Mutational analysis of an antibody Fv designed against the RecR Toprim domain

The target was the Toprim domain of recombination protein RecR from Ureaplasma parvum serovar 3.

Target sequence: TKLMIVTTNEDLERIESANIYNGLYHITNGEISLRKNVVIEHTNIKTIKERVLNGSFKEIIIATSYTHDGEVTADYIIRMLEDIKDLQIYRIGFGIP

Starting Fv, with heavy and light chains each numbered sequentially: VH: QVQLQESGPGLVKPSETLSLTCTVSGFPIIGNNWHWVRQAPGKGLEWLGVIRNLAVTEYNTPFTSRLTISVDTSKNQFSLKLSSVTAADTAVYYCARALTAYLDHWGQGTLVTVSS VL: EIVLTQSPDFQSVTPKEKVTITCRASQSIDDGLHWYQQKPDQSPKLLIKHASILLSGIPSRFSGSGSGTDFTLTINSLEAEDAATYYCQQSYDALYTFGQGTKLEIK

All structures and changes in binding were computed, and none was confirmed by experiment.

1. Binding was modelled for heavy glycine 31 to glutamate with light aspartate 30 to asparagine, which together hurt it severely. In the starting design, heavy Gly31 formed a backbone-to-backbone hydrogen bond with target Arg91, while light Asp30 lay against target Leu34 and His68, near the like charge of target Asp69. The variant could not be placed reliably on the target, so its contacts could not show which mutation was responsible. The starting design remained the reference, the best design so far and the parent of the next variant.

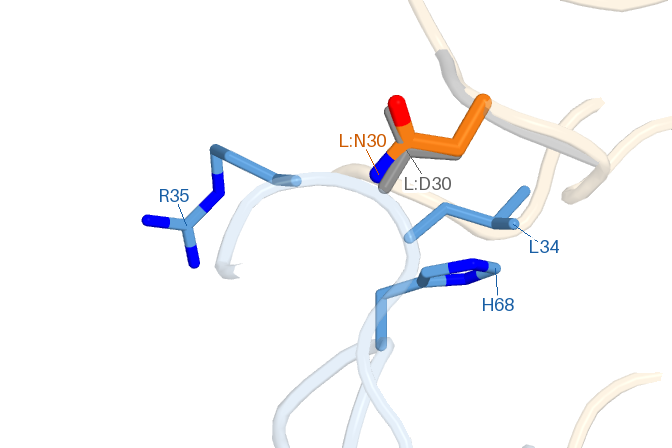
Light aspartate 30 to asparagine is overlaid on the earlier pose near target Leu34, Arg35 and His68, with the old side chain gray, the new one orange and target residues blue. In every panel, a dashed line is a polar contact in that particular model; only those that persist from model to model count as bonds in the text.

2. When light lysine 49 to arginine was introduced, the prediction was tighter binding. This framework lysine had formed a salt bridge with target Asp75, close to the positive charge of target Arg79. Arginine kept the bridge and also packed against both helical residues. Its broad, flat guanidinium group probably covered this surface better, despite the neighbouring like charge. The variant became the reference.

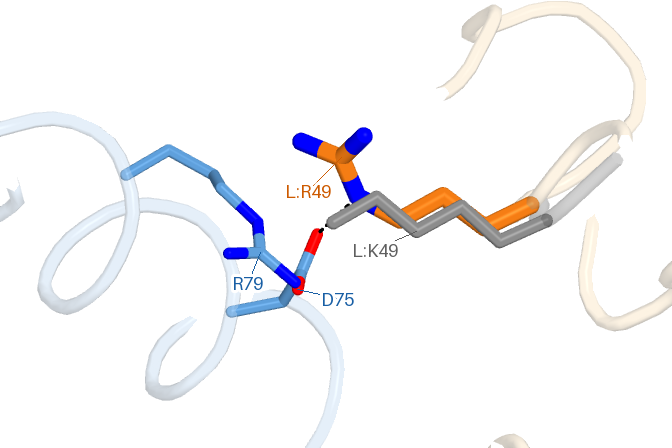
Light lysine 49 to arginine is shown with target Asp75 and Arg79.

3. What heavy isoleucine 30 to serine and light arginine 49 to lysine produced was weaker predicted binding. Heavy position 30 only grazed target Tyr90 with either side chain. Light Lys49 retained the salt bridge to target Asp75 but lost the packing against target Arg79. Undoing the previous gain could account for the decline, leaving the serine's own effect unknown. Neither mutation was kept.

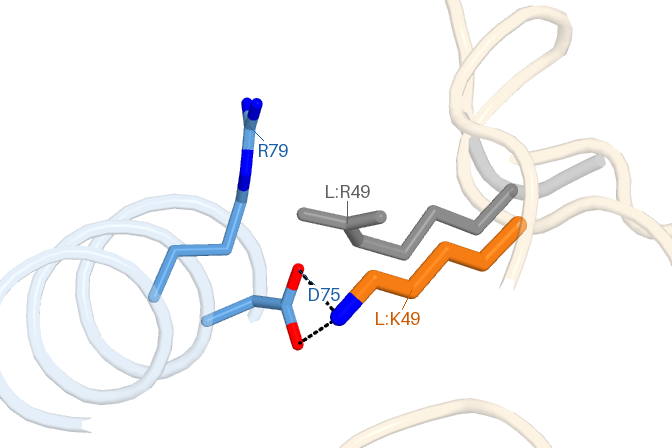
Light arginine 49 to lysine is shown with target Asp75 and Arg79.

4. The Fv with light aspartate 31 to arginine matched the reference in predicted binding. The aspartate's hydrogen bond to target His68 disappeared, and arginine found no lasting partner. However, light Asp30 took up a hydrogen bond to the same histidine, and heavy Leu99 gained contact with target Tyr90, which may have compensated. The reference was unchanged.

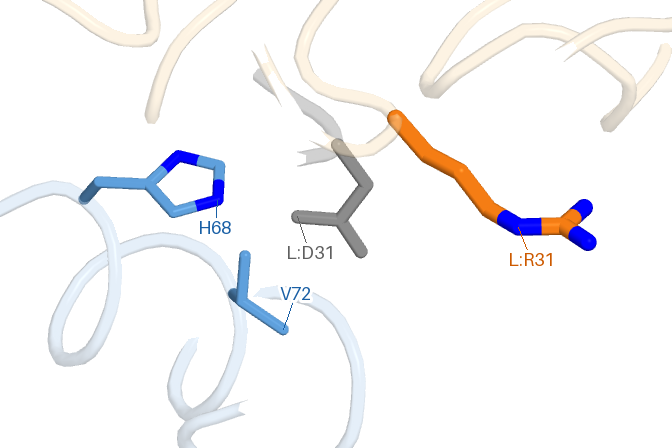
Light aspartate 31 to arginine is shown with target His68 and Val72.

5. As a result of heavy glycine 31 to phenylalanine and light arginine 49 to lysine, computed affinity fell sharply. No dependable complex emerged, so the fate of their contacts with target Arg91, Asp75 and Arg79 could not be followed. Because lysine had been compatible with a defined pose in the starting design, suspicion fell mainly on the bulky ring, introduced where the two backbones met. The variant was discarded.

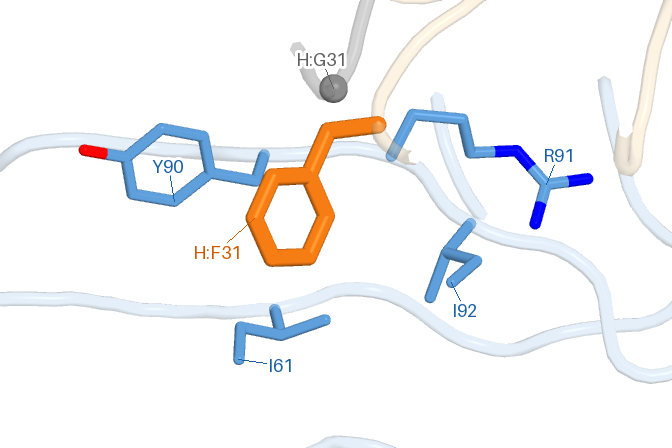
Heavy glycine 31 to phenylalanine is shown with target Ile61, Tyr90, Arg91 and Ile92.

6. Binding was modelled for heavy proline 28 to serine with light arginine 49 to lysine, and the pair weakened it. Serine lost the proline's glancing contact with target Gln88 and Tyr90. Lysine again paired with target Asp75 without resting on target Arg79. That reversal was a plausible cause, although a more flexible heavy CDR1 might have contributed. The reference stood.

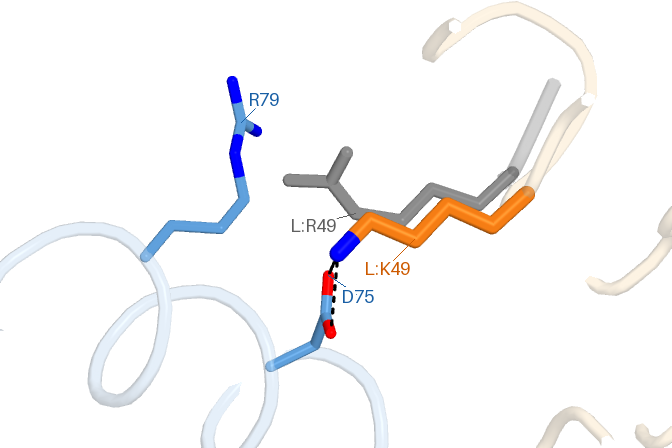
Light arginine 49 to lysine appears beside target Asp75 and Arg79.

7. When light aspartate 30 to serine and light arginine 49 to leucine were introduced, looser binding was predicted. Serine removed a negative charge near target Asp69, but exchanged packing on target His68 for marginal contact with it and target Leu34. Leucine could form no salt bridge and scarcely reached target Asp75 or Arg79. New packing of heavy Thr100 on target Asp75 and light Asp31 on target Leu34 apparently did not cover these losses, and both mutations were dropped.

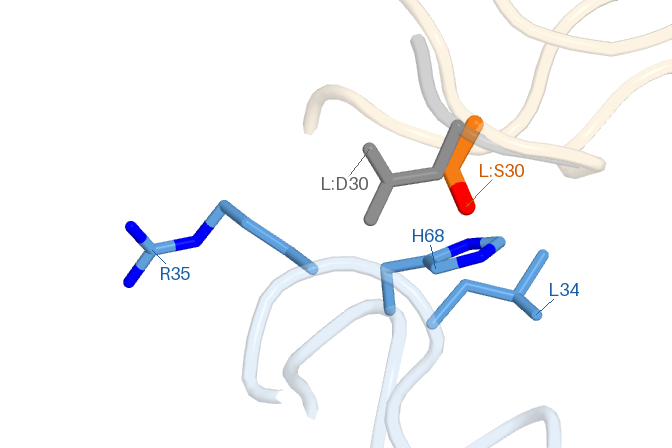
Light aspartate 30 to serine is shown with target Leu34, Arg35 and His68.

8. What heavy leucine 99 to lysine and light aspartate 30 to glutamate produced was tighter computed binding. Lysine preserved the leucine's packing against target Ile78 and Arg91 and added a hydrogen bond to the backbone of target Ile89, as suited a long aliphatic chain ending in a donor. Light position 30 shifted from target His68 to Leu34, still near Asp69. Heavy Thr100 gained packing on target Glu71 and Asp75, whereas light Arg49 and His50 lost theirs on target Asp75, and light His50 also left target Val72. This comparison alone could not apportion the gain, and both mutations entered the reference.

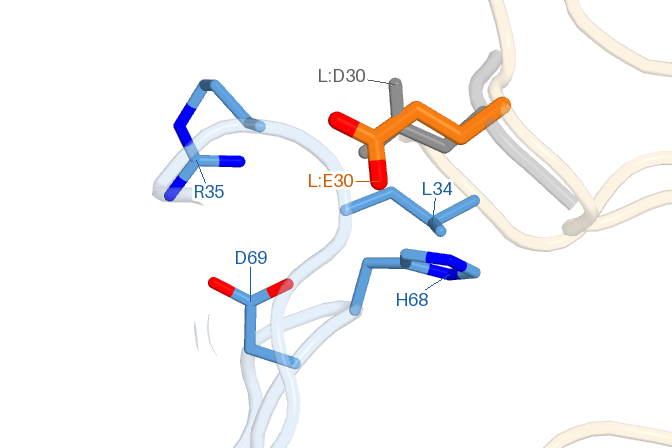
Light aspartate 30 to glutamate is shown with target Leu34, Arg35, His68 and Asp69.

9. The Fv with heavy tyrosine 102 to leucine was predicted to underperform the reference. Tyrosine had lain against target Asp75 and hydrogen-bonded to both it and target Arg79. Leucine only brushed the aspartate, and heavy Thr100 lost contact with target Glu71. A purely hydrophobic side chain seemed poorly suited to this charged helical surface, and tyrosine was retained.

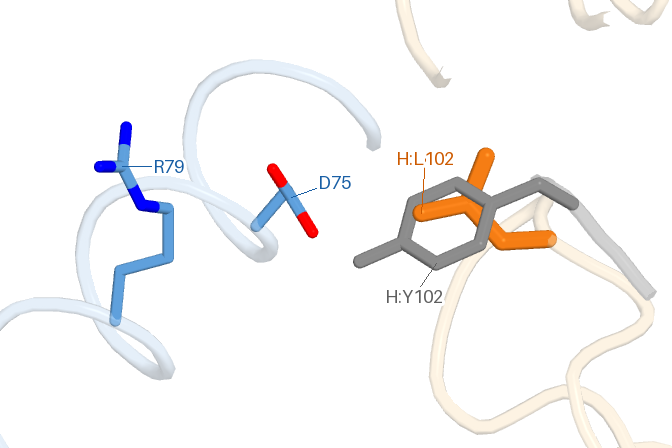
Heavy tyrosine 102 to leucine is shown with target Asp75 and Arg79.

10. As a result of light aspartate 31 to glutamine and light tyrosine 92 to tryptophan, predicted affinity dropped steeply. Both original residues had engaged target His68, the aspartate by a hydrogen bond and the tyrosine by packing. Enlarging both may have crowded the histidine, but no trustworthy pose was available to support that explanation. Neither mutation was carried forward.

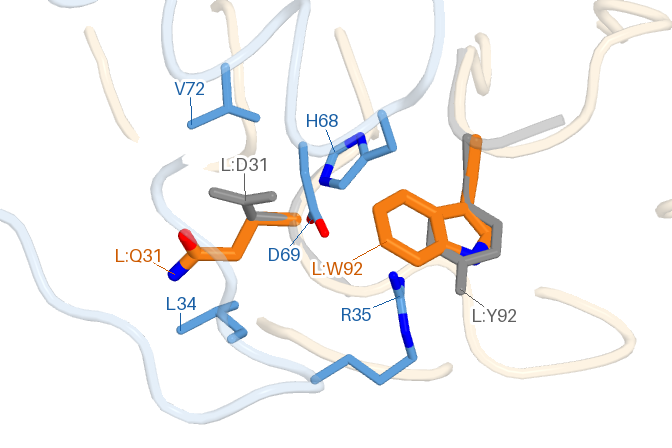
Light tyrosine 92 to tryptophan and aspartate 31 to glutamine are overlaid on the earlier pose, with target Leu34, Arg35, His68, Asp69 and Val72.

11. Binding was modelled for heavy glycine 31 to serine alone, which greatly impaired it. The backbone hydrogen bond to target Arg91 gave way to packing against target Tyr90, and heavy Lys99 also lost contact with that arginine. Gains elsewhere, including a hydrogen bond from heavy Asn53 to target Tyr66, did not rescue the variant. Since even serine was costly, the close backbone approach probably depended on glycine's lack of a side chain or on its conformational freedom. Glycine stayed in the reference.

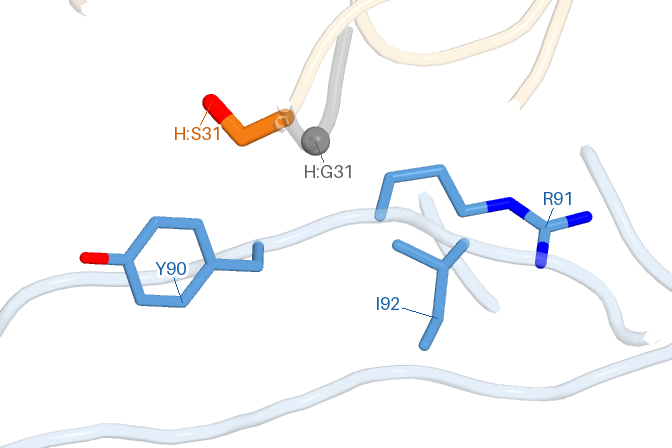
Heavy glycine 31 to serine is shown with target Tyr90, Arg91 and Ile92.

12. When heavy glycine 31 to histidine and light glutamate 30 to aspartate were introduced, the prediction was looser binding. Like serine, histidine settled against target Tyr90 and forfeited the backbone bond, while heavy Lys99 and Thr100 lost packing on target Arg91 and Glu71, respectively. Light Asp30 contacted target Arg35 and His68 as well as Leu34. The decline was smaller than with serine, suggesting that bulk alone did not set the penalty. The variant was set aside.

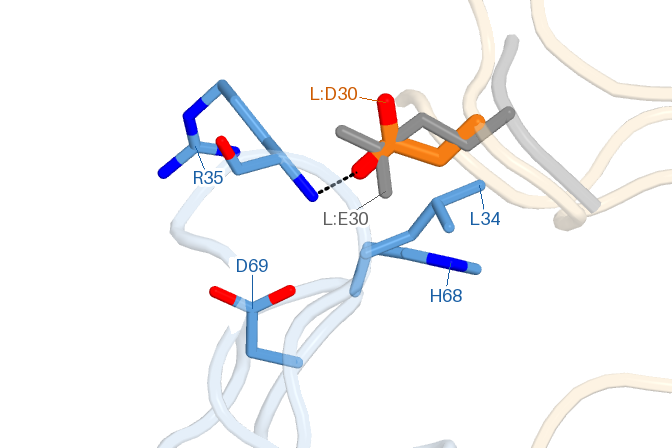
Light glutamate 30 to aspartate is shown with target Leu34, Arg35, His68 and Asp69.

13. What light glutamate 30 to aspartate produced on its own was essentially unaltered predicted binding. Either acid rested on target Leu34 near target Asp69. This pointed to heavy Lys99 as the source of the gain in variant 8, and to heavy His31 as the source of the loss in variant 12. The reference kept glutamate.

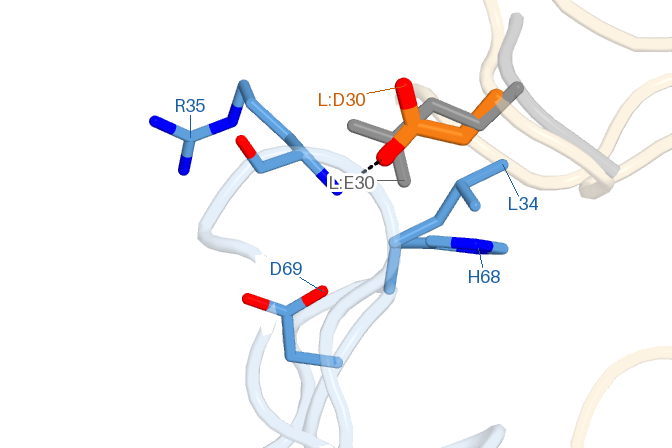
Light glutamate 30 to aspartate appears beside target Leu34, Arg35, His68 and Asp69.

14. The Fv with heavy tyrosine 102 to isoleucine and light tyrosine 92 to tryptophan fell far short of the reference in computed binding. Isoleucine lost the hydrogen bonds to target Asp75 and Arg79, whereas tryptophan still lay against target His68. Heavy Lys99, heavy Thr100 and light Glu30 also lost packing on target Arg91, Glu71 and Leu34, respectively. The missing hydrogen bonds echoed variant 9, but tryptophan could have shared the blame. Both tyrosines were retained.

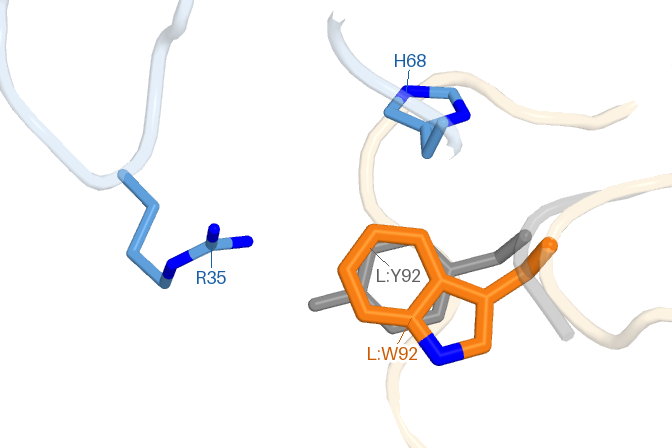
Light tyrosine 92 to tryptophan is shown with target Arg35 and His68.

15. As a result of heavy alanine 55 to glycine and heavy valine 56 to isoleucine, predicted affinity increased. Neither original residue had made persistent contact, and nor did glycine, but the longer isoleucine reached target Tyr66. Nearby, heavy Arg52 recovered the salt bridge to target Glu71 seen in the starting design, heavy Asn53 hydrogen-bonded to the backbone of target Arg91, and heavy Leu54 met target Ile92. Added reach and backbone freedom may have seated heavy CDR2 more closely, although their contributions were not separated. The variant became the reference.

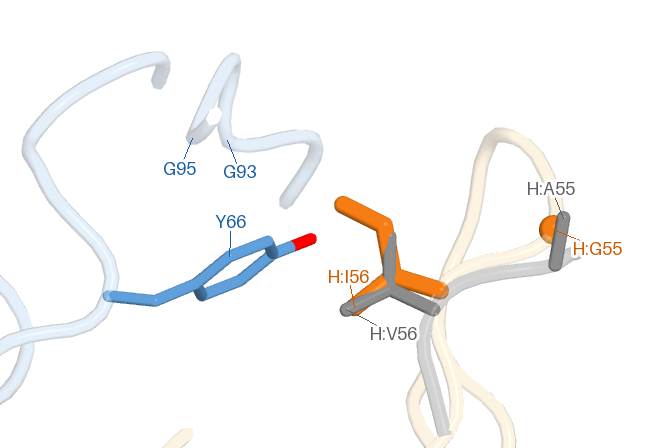
Heavy valine 56 to isoleucine and alanine 55 to glycine are shown with target Tyr66, Gly93 and Gly95.

16. Binding was modelled for light glutamate 30 to aspartate with light glycine 32 to phenylalanine, which together weakened it greatly. In the current reference, light Glu30 contacted target Leu34 and His68 and formed a salt bridge with target Arg35, while light Gly32 just reached the histidine. The variant adopted a different pose, with phenylalanine against target Val72 and aspartate disengaged. As the acid exchange had earlier been neutral, the ring was the likelier cause, perhaps for lack of room. Neither mutation was kept.

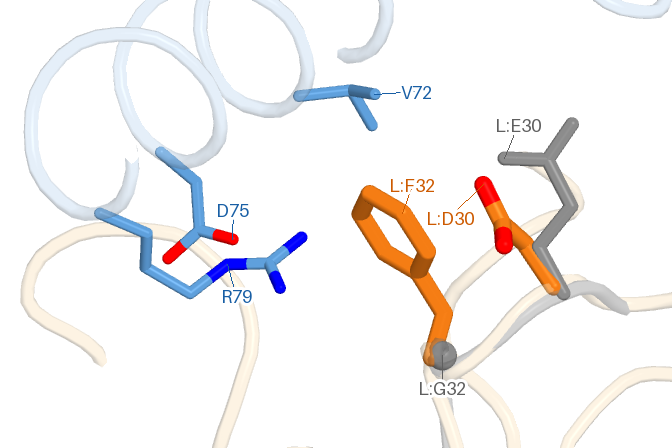
Light glutamate 30 to aspartate and glycine 32 to phenylalanine are shown with target Val72, Asp75 and Arg79, the old binder being overlaid on the new pose.

17. When heavy glycine 31 to glutamine and light glutamate 30 to tyrosine were introduced, much looser binding was predicted. Heavy position 31 again traded its backbone bond with target Arg91 for packing on target Tyr90. Tyrosine lay against target Leu34 and Arg35 but could not preserve the salt bridge. Heavy Leu54 lost contact with target Ile92 and Phe94, and heavy Ile56 with target Tyr66, suggesting a disturbance that spread into heavy CDR2. The reference was unchanged.

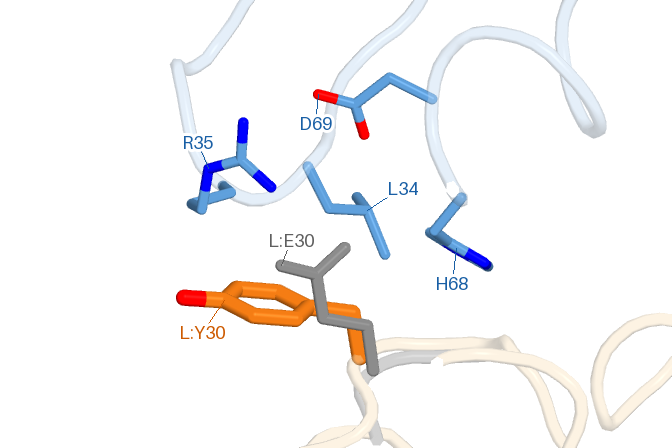
Light glutamate 30 to tyrosine is shown with target Leu34, Arg35, His68 and Asp69.

The best design overall was variant 15, which had a confidently modelled interface and was predicted to bind far better than the starting Fv. Its heavy chain carried alanine 55 to glycine, valine 56 to isoleucine and leucine 99 to lysine, and its light chain carried aspartate 30 to glutamate and lysine 49 to arginine.

Final sequence: VH: QVQLQESGPGLVKPSETLSLTCTVSGFPIIGNNWHWVRQAPGKGLEWLGVIRNLGITEYNTPFTSRLTISVDTSKNQFSLKLSSVTAADTAVYYCARAKTAYLDHWGQGTLVTVSS VL: EIVLTQSPDFQSVTPKEKVTITCRASQSIEDGLHWYQQKPDQSPKLLIRHASILLSGIPSRFSGSGSGTDFTLTINSLEAEDAATYYCQQSYDALYTFGQGTKLEIK

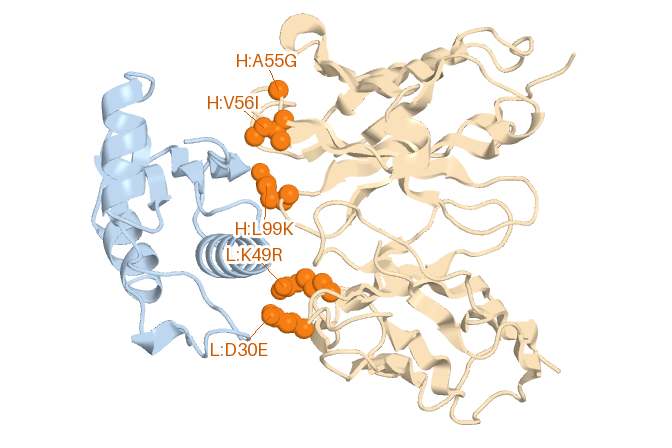
The whole final complex is shown with the target pale blue, the binder pale orange and the side chains that differ from the start as orange spheres.

Along the target strand from Ile89 to Ile92, the predictions favored hydrogen bonds to the backbone. These came from glycine at heavy 31, asparagine at heavy 53 and lysine at heavy 99, which combined packing with a terminal donor. At target Asp75 and Arg79, they favored side chains that were both broad and polar, namely tyrosine at heavy 102 and arginine at light 49. Hydrophobic heavy Leu54 and Ile56, flanking heavy Gly55, covered target Ile92, Phe94 and Tyr66, while heavy Arg52 paired with target Glu71. Near target His68 there was more latitude, since either acid served at light 30 and arginine was tolerated at light 31.

The predictions weighed most consistently against any side chain at heavy 31, and also against aliphatic replacements for heavy Tyr102. Leucine at light 49, phenylalanine at light 32 and tryptophan at light 92 were disfavored as well, although each was examined only alongside another mutation.